Designing a minibinder for the putative monooxygenase YcnE

The target is the putative monooxygenase YcnE from Trichococcus.

Target sequence: MIVINAEFNIMPEQKQQFLNEISELIQASKQEEGCLSYQLYEAITDENNFVMVEKWENPQAIELHNATSHLQNFAKKVPDYSRDAPKITVSFVKE

Starting binder sequence: RKVFSKEEAKEALRNNSEFLEEAESEEELEERISLLASIFVVMGLVEAENAEEAVKKFLKEVFQ

All structures and binding effects described here are predicted by computation, not measured in a laboratory.

1. The first replacement is M43→W in binder helix 2, where methionine rests against target I88. Predicted binding improves over the starting design, and this becomes the current lead. The binder shifts, and the tryptophan meets target F74, A75, V78 and P86 as well as I88. Its broad ring probably fills this hydrophobic patch better than a slender methionine.

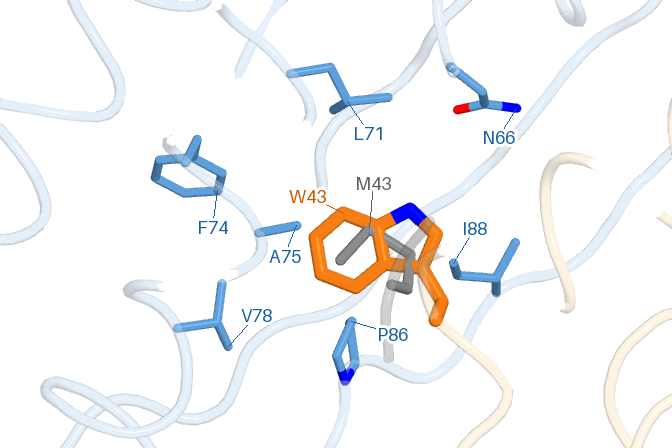
M43→W near target F74, A75, V78, P86 and I88, with the old side chain gray, the new one orange and target residues blue. Dashes in these pictures mark polar contacts in a single prediction; the text follows the consensus of the predictions, so the two can differ.

2. This design adds F4→W in the N-terminal loop and S38→R in helix 2. F4 has no stable target contact, while S38 touches target E63 and hydrogen-bonds to target N66. The pair outperforms the current lead in silico, and both are kept. In a shifted pose, W4 lies against target P79 and R83 through P86, and R38 forms a salt bridge with target E63. Either the larger ring or the charge pairing could explain the gain.

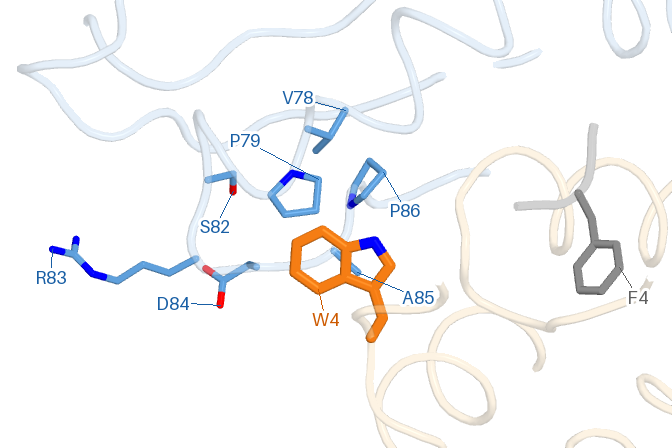
F4→W beside target P79 and R83 through P86, with the old binder overlaid on the new pose.

3. Next come F19→W in helix 1 and L45→W in the loop after helix 2. F19 covers target V90, S91 and F92, and L45 only grazes target A85. Computed binding goes down sharply, so neither is kept. W19 retains the same partners, and W45 reaches target A85, P86 and I88, although binder W4 loses target R83. Two bulky rings may be hard to accommodate, but the contacts give no clear cause.

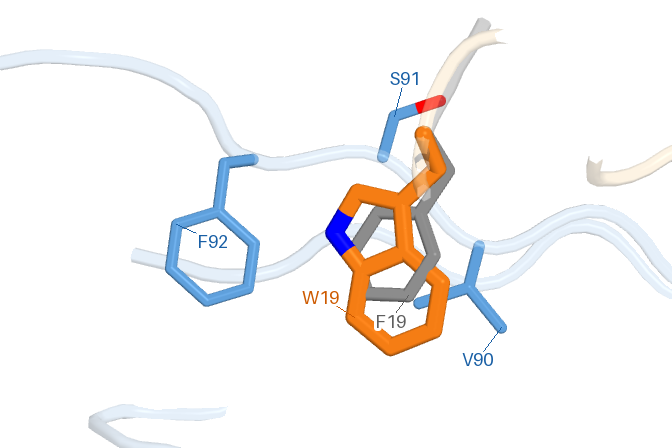
F19→W with target V90, S91 and F92.

4. V3→L and W4→Y alter the N-terminal loop, where both old residues touch target P79 and W4 also spans target R83 through P86. The design is expected to be a much weaker binder than the current lead and is dropped. Neither new residue holds on to the target, the pose shifts, and binder E8 loses its hydrogen bond to the backbone of target A85. Release of the loop is a likely cause.

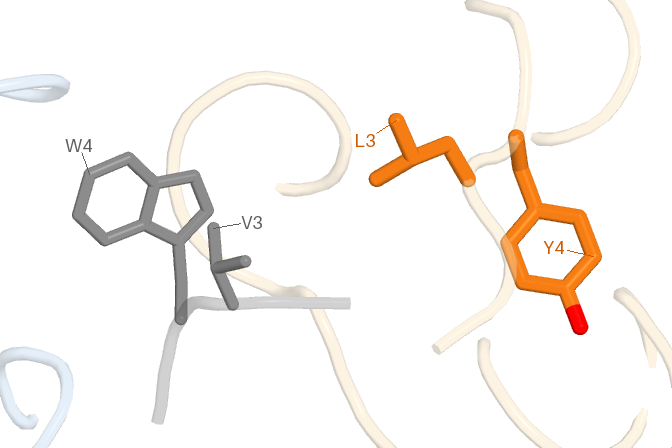
V3→L and W4→Y, with the old binder overlaid on the new pose and no target residue near enough to draw.

5. F19→K puts a charge in place of the ring lying on target V90, S91 and F92. Predicted binding is reduced, and F19 stays. The lysine touches only target S91, which suggests that covering the two hydrophobic residues on either side is what matters here.

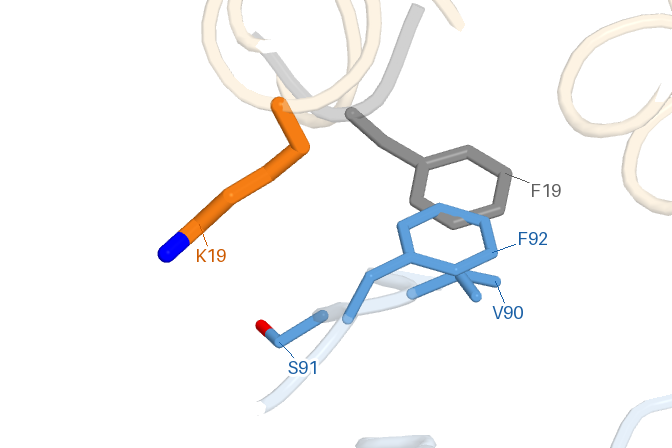
F19→K with target V90, S91 and F92.

6. S17→A changes a helix 1 serine that makes no lasting contact with the target. Computed binding goes up, making this the current lead. The alanine has no target partner either, but nearby binder N15 now touches target K87. Alanine favors helices more than serine does, so it may help indirectly by steadying this segment.

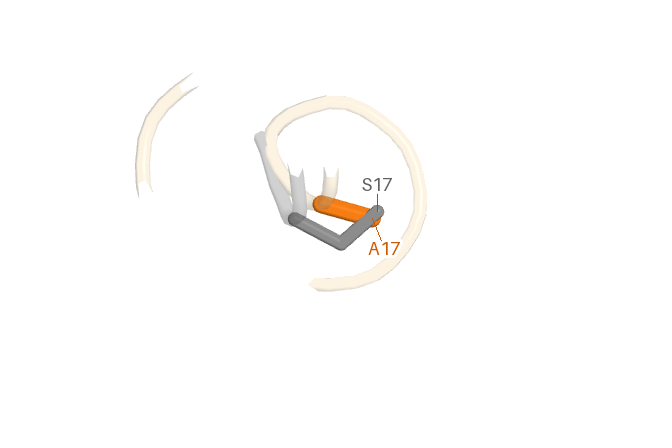
S17→A, with no target residue near enough to draw.

7. N15→Q and N16→R lengthen two neighbors in helix 1. N15 touches target K87, and N16 hydrogen-bonds to the backbone of target I88 and V90. This design underperforms badly in silico and is discarded. It cannot be placed reliably on the target, so its contacts are unknown. Arginine may be unable to reproduce the short asparagine's hydrogen bonds, though N15→Q could also contribute.

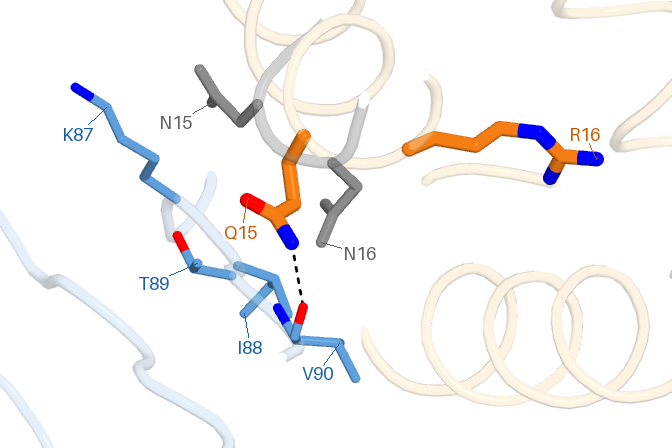
N15→Q and N16→R with target K87, I88, T89 and V90.

8. In helix 2, L35→E replaces a leucine resting on target I62, and V42→L replaces a valine touching target N66 and L71. The result is expected to be a weaker binder, and the current lead stands. L42 adds target Q72 and A75, but E35 loses target I62 and sits close to target E63. Trading hydrophobic contact for repulsion between negative charges plausibly outweighs any benefit from the leucine.

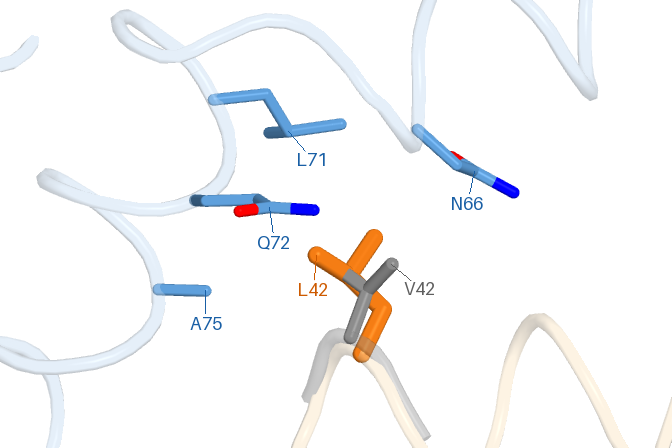
V42→L with target N66, L71, Q72 and A75.

9. F19→Y adds a hydroxyl to the ring on target V90, S91 and F92, while V42→Q replaces the valine on target N66 and L71. Predicted binding is greatly reduced, and the pair is rejected. Y19 keeps the same partners, whereas Q42 leaves target N66 and lies against target L71, Q72 and A75. Placing a polar amide on that partly hydrophobic surface may be costly, although this design does not separate the replacements.

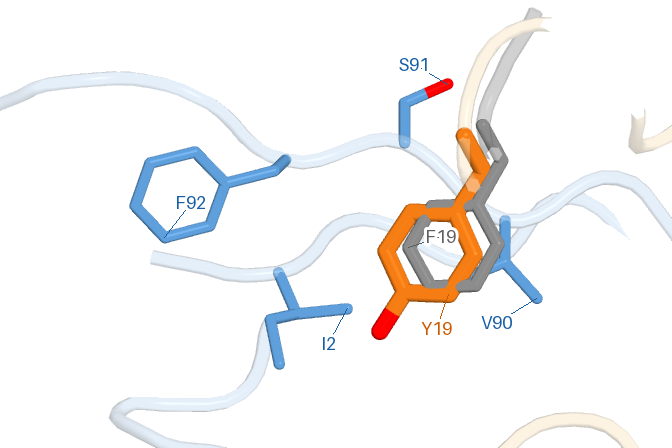
F19→Y with target I2, V90, S91 and F92.

10. F19→I removes the ring from target V90, S91 and F92, and R38→Q removes the charge paired with target E63. Predicted binding is essentially unchanged, so the current lead is retained. I19 still touches target V90 and F92, and Q38 touches target E63 without a salt bridge. Unless opposing effects cancel, neither the aromatic ring nor the charge pair seems essential.

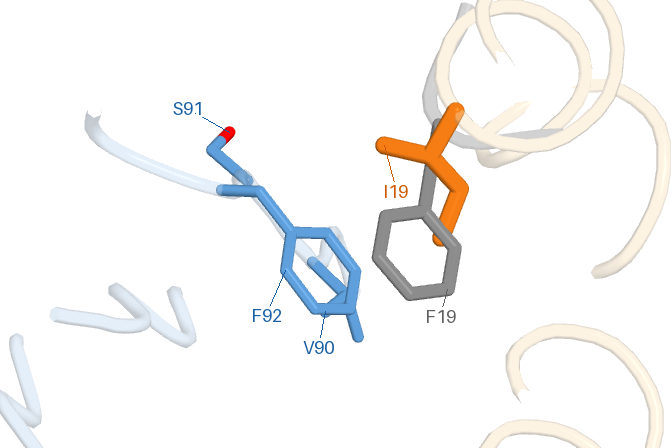
F19→I with target V90, S91 and F92.

11. A12→V enlarges a helix 1 residue that just brushes target I88. The design performs about as well as the current lead in silico and is not adopted. Valine makes fuller contact with target I88, but binder N15 loses target K87, and the two effects may offset each other.

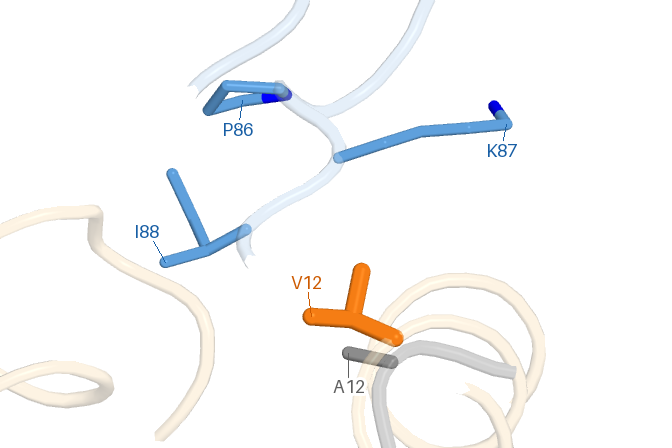
A12→V with target P86, K87 and I88.

12. R32→Q changes a helix 2 residue lying on target F92, and L45→M changes the loop residue at the edge of target A85. Computed binding falls steeply, and neither is carried forward. Q32 still meets target F92, M45 reaches target P86, and binder E28 gains a salt bridge with target K94. However, binder V3 loses target P79, W4 loses target R83, and E8 loses its hydrogen bond to target A85. This loosening near the binder's N-terminus may account for the decline.

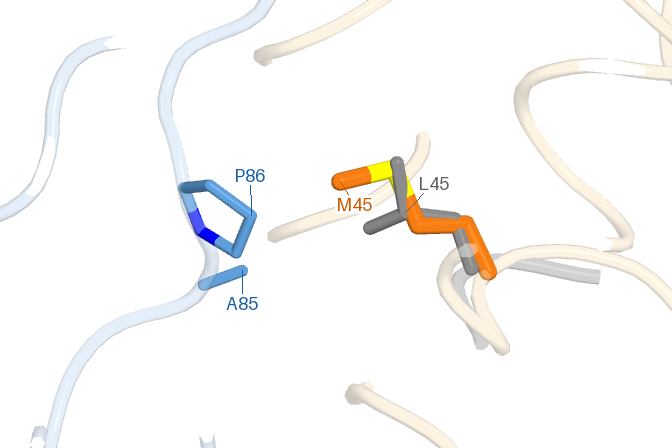
L45→M with target A85 and P86.

13. W4→F restores the original residue where tryptophan spans target V78, P79 and R83 through P86. The reversion underperforms in silico, so W4 remains. Phenylalanine reaches only target D84 and A85, and binder V3 and E8 also lose packing. Made alone, this replacement supports a real contribution from tryptophan in design 2, probably through its larger surface.

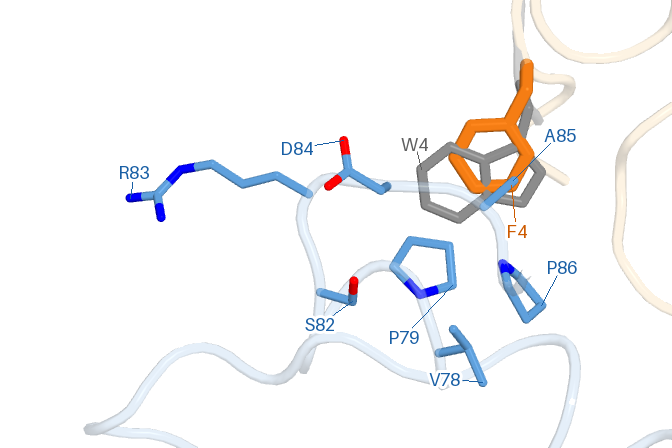
W4→F with target V78, P79 and S82 through P86.

14. L35→K and L45→I replace two leucines, the first against target I62 and the second scarcely reaching target A85. A far weaker binder is expected, and the design is set aside. No dependable pose emerges to explain why. Together with design 8, the result hints that position 35 tolerates neither charge, but each test includes a second replacement.

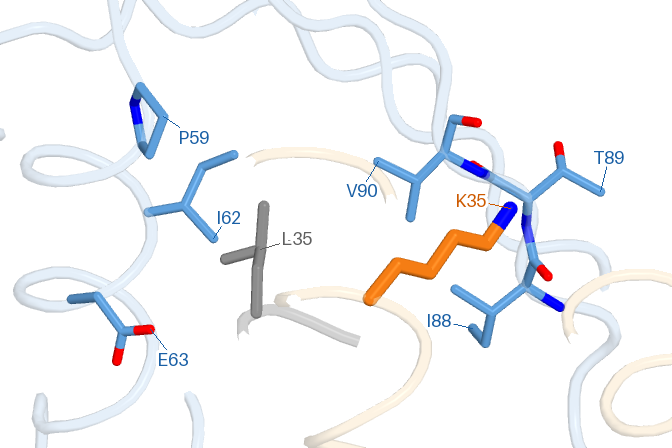
L35→K near target P59, I62, E63 and I88 through V90, with the variant overlaid on the earlier pose.

15. N16→W replaces only the asparagine that hydrogen-bonds to the backbone of target I88 and V90. Predicted binding is severely reduced, and N16 is retained. Tryptophan finds no stable partner, and new contacts nearby, including a backbone hydrogen bond between binder A12 and target I88, do not compensate. A small amide, able both to donate and to accept hydrogen bonds, appears well matched to this target strand.

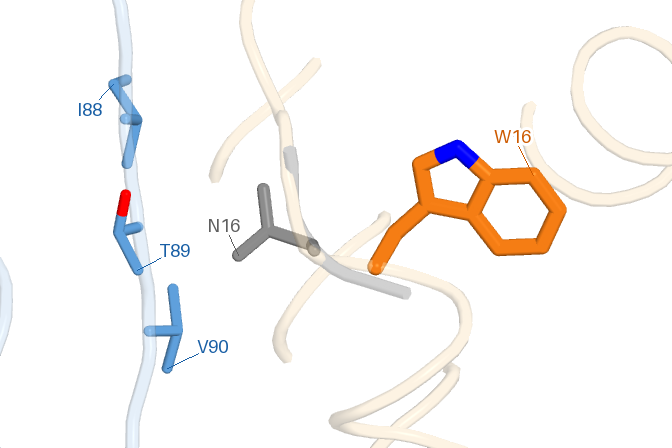
N16→W with target I88, T89 and V90.

16. A12→L and F19→W add bulk to helix 1, where A12 lightly touches target I88 and F19 covers target V90, S91 and F92. The design underperforms the current lead by a wide margin in silico and is dropped. L12 meets target I88, W19 keeps target V90 and F92, and binder I39 moves from target I62 to I88. Design 3 shows the same move, so W19 may disturb the fit, though it is not tested alone.

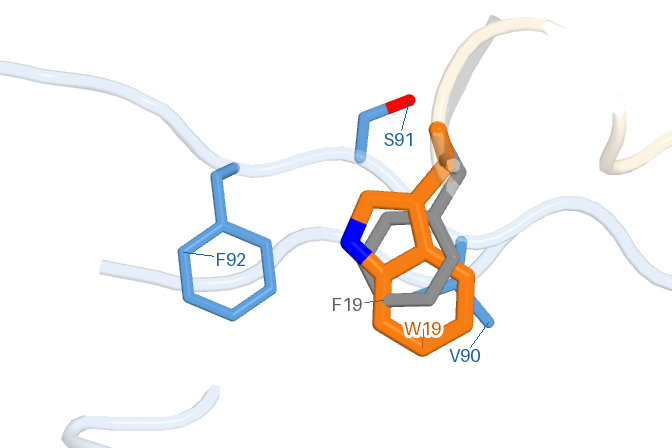
F19→W with target V90, S91 and F92.

17. F19→Y is now paired with L45→F, again changing the ring on target V90, S91 and F92 and the leucine skimming target A85. Predicted binding is improved, and both join the current lead. Y19 touches target V90 and F92, and F45 settles against target A85 and P86, although binder W4 loses target R83. Binder E8 gives up its hydrogen bond to target A85 but also leaves the like-charged target D84. Ring packing against proline and reduced repulsion may both help. Since tyrosine is tolerated here, V42→Q becomes the likelier cause of the loss in design 9.

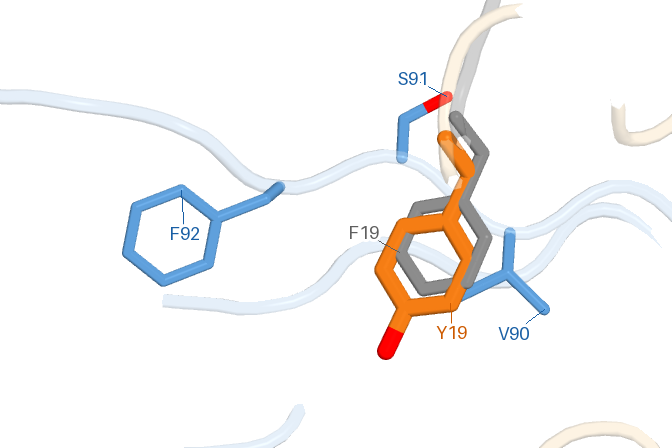
F19→Y with target V90, S91 and F92.

18. E22→V replaces a helix 1 glutamate in marginal contact with target F92. Computed binding goes down markedly, so E22 stays. Valine makes no stable target contact, and while binder R32 gains target F92, binder Y19 loses it and binder L36 loses target V90. Valine's low helix propensity may unsettle the neighboring packing.

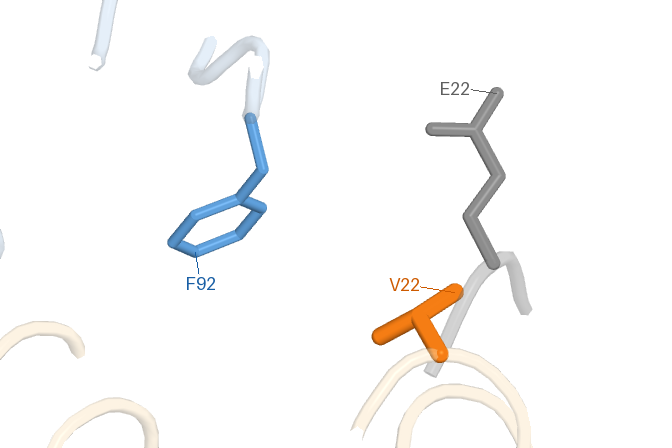
E22→V with target F92.

The best design overall is design 17, which carries F4→W, S17→A, F19→Y, S38→R, M43→W and L45→F. It is expected to be a much stronger binder than the starting design, and its interface is predicted with confidence.

Final binder sequence: RKVWSKEEAKEALRNNAEYLEEAESEEELEERISLLARIFVVWGFVEAENAEEAVKKFLKEVFQ

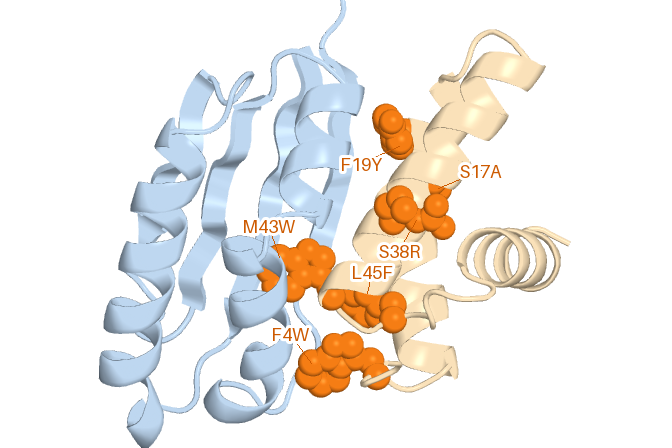
The final complex, with the target pale blue, the binder pale orange and side chains that differ from the start as orange spheres.

The predictions favor large aromatic side chains around target P86. Binder W43 fills the hydrophobic patch formed by target F8, L71, F74, A75, V78, P86 and I88, while binder W4 covers target P79 and D84 through P86. Binder F45 adds packing alongside, though its benefit is seen only together with Y19. Along the target strand, the predictions favor asparagine at binder position 16 for backbone hydrogen bonds, and phenylalanine, tyrosine or apparently isoleucine at 19 to cover target V90 and F92. They also favor helix-forming alanine at binder position 17 and keeping the nonpolar L35 and V42 against the target's helices, whereas the salt bridge from binder R38 appears dispensable.

The binder replacements to avoid on this evidence are a smaller ring at 4, a bulky residue at 16, lysine at 19 and valine at 22. Tryptophan at 19, a charge at 35, glutamine at 42, and tryptophan, methionine or isoleucine at 45 are also suspect, but appear only in paired replacements. Added contacts do not reliably improve predicted binding, so each replacement must also be judged by what it displaces.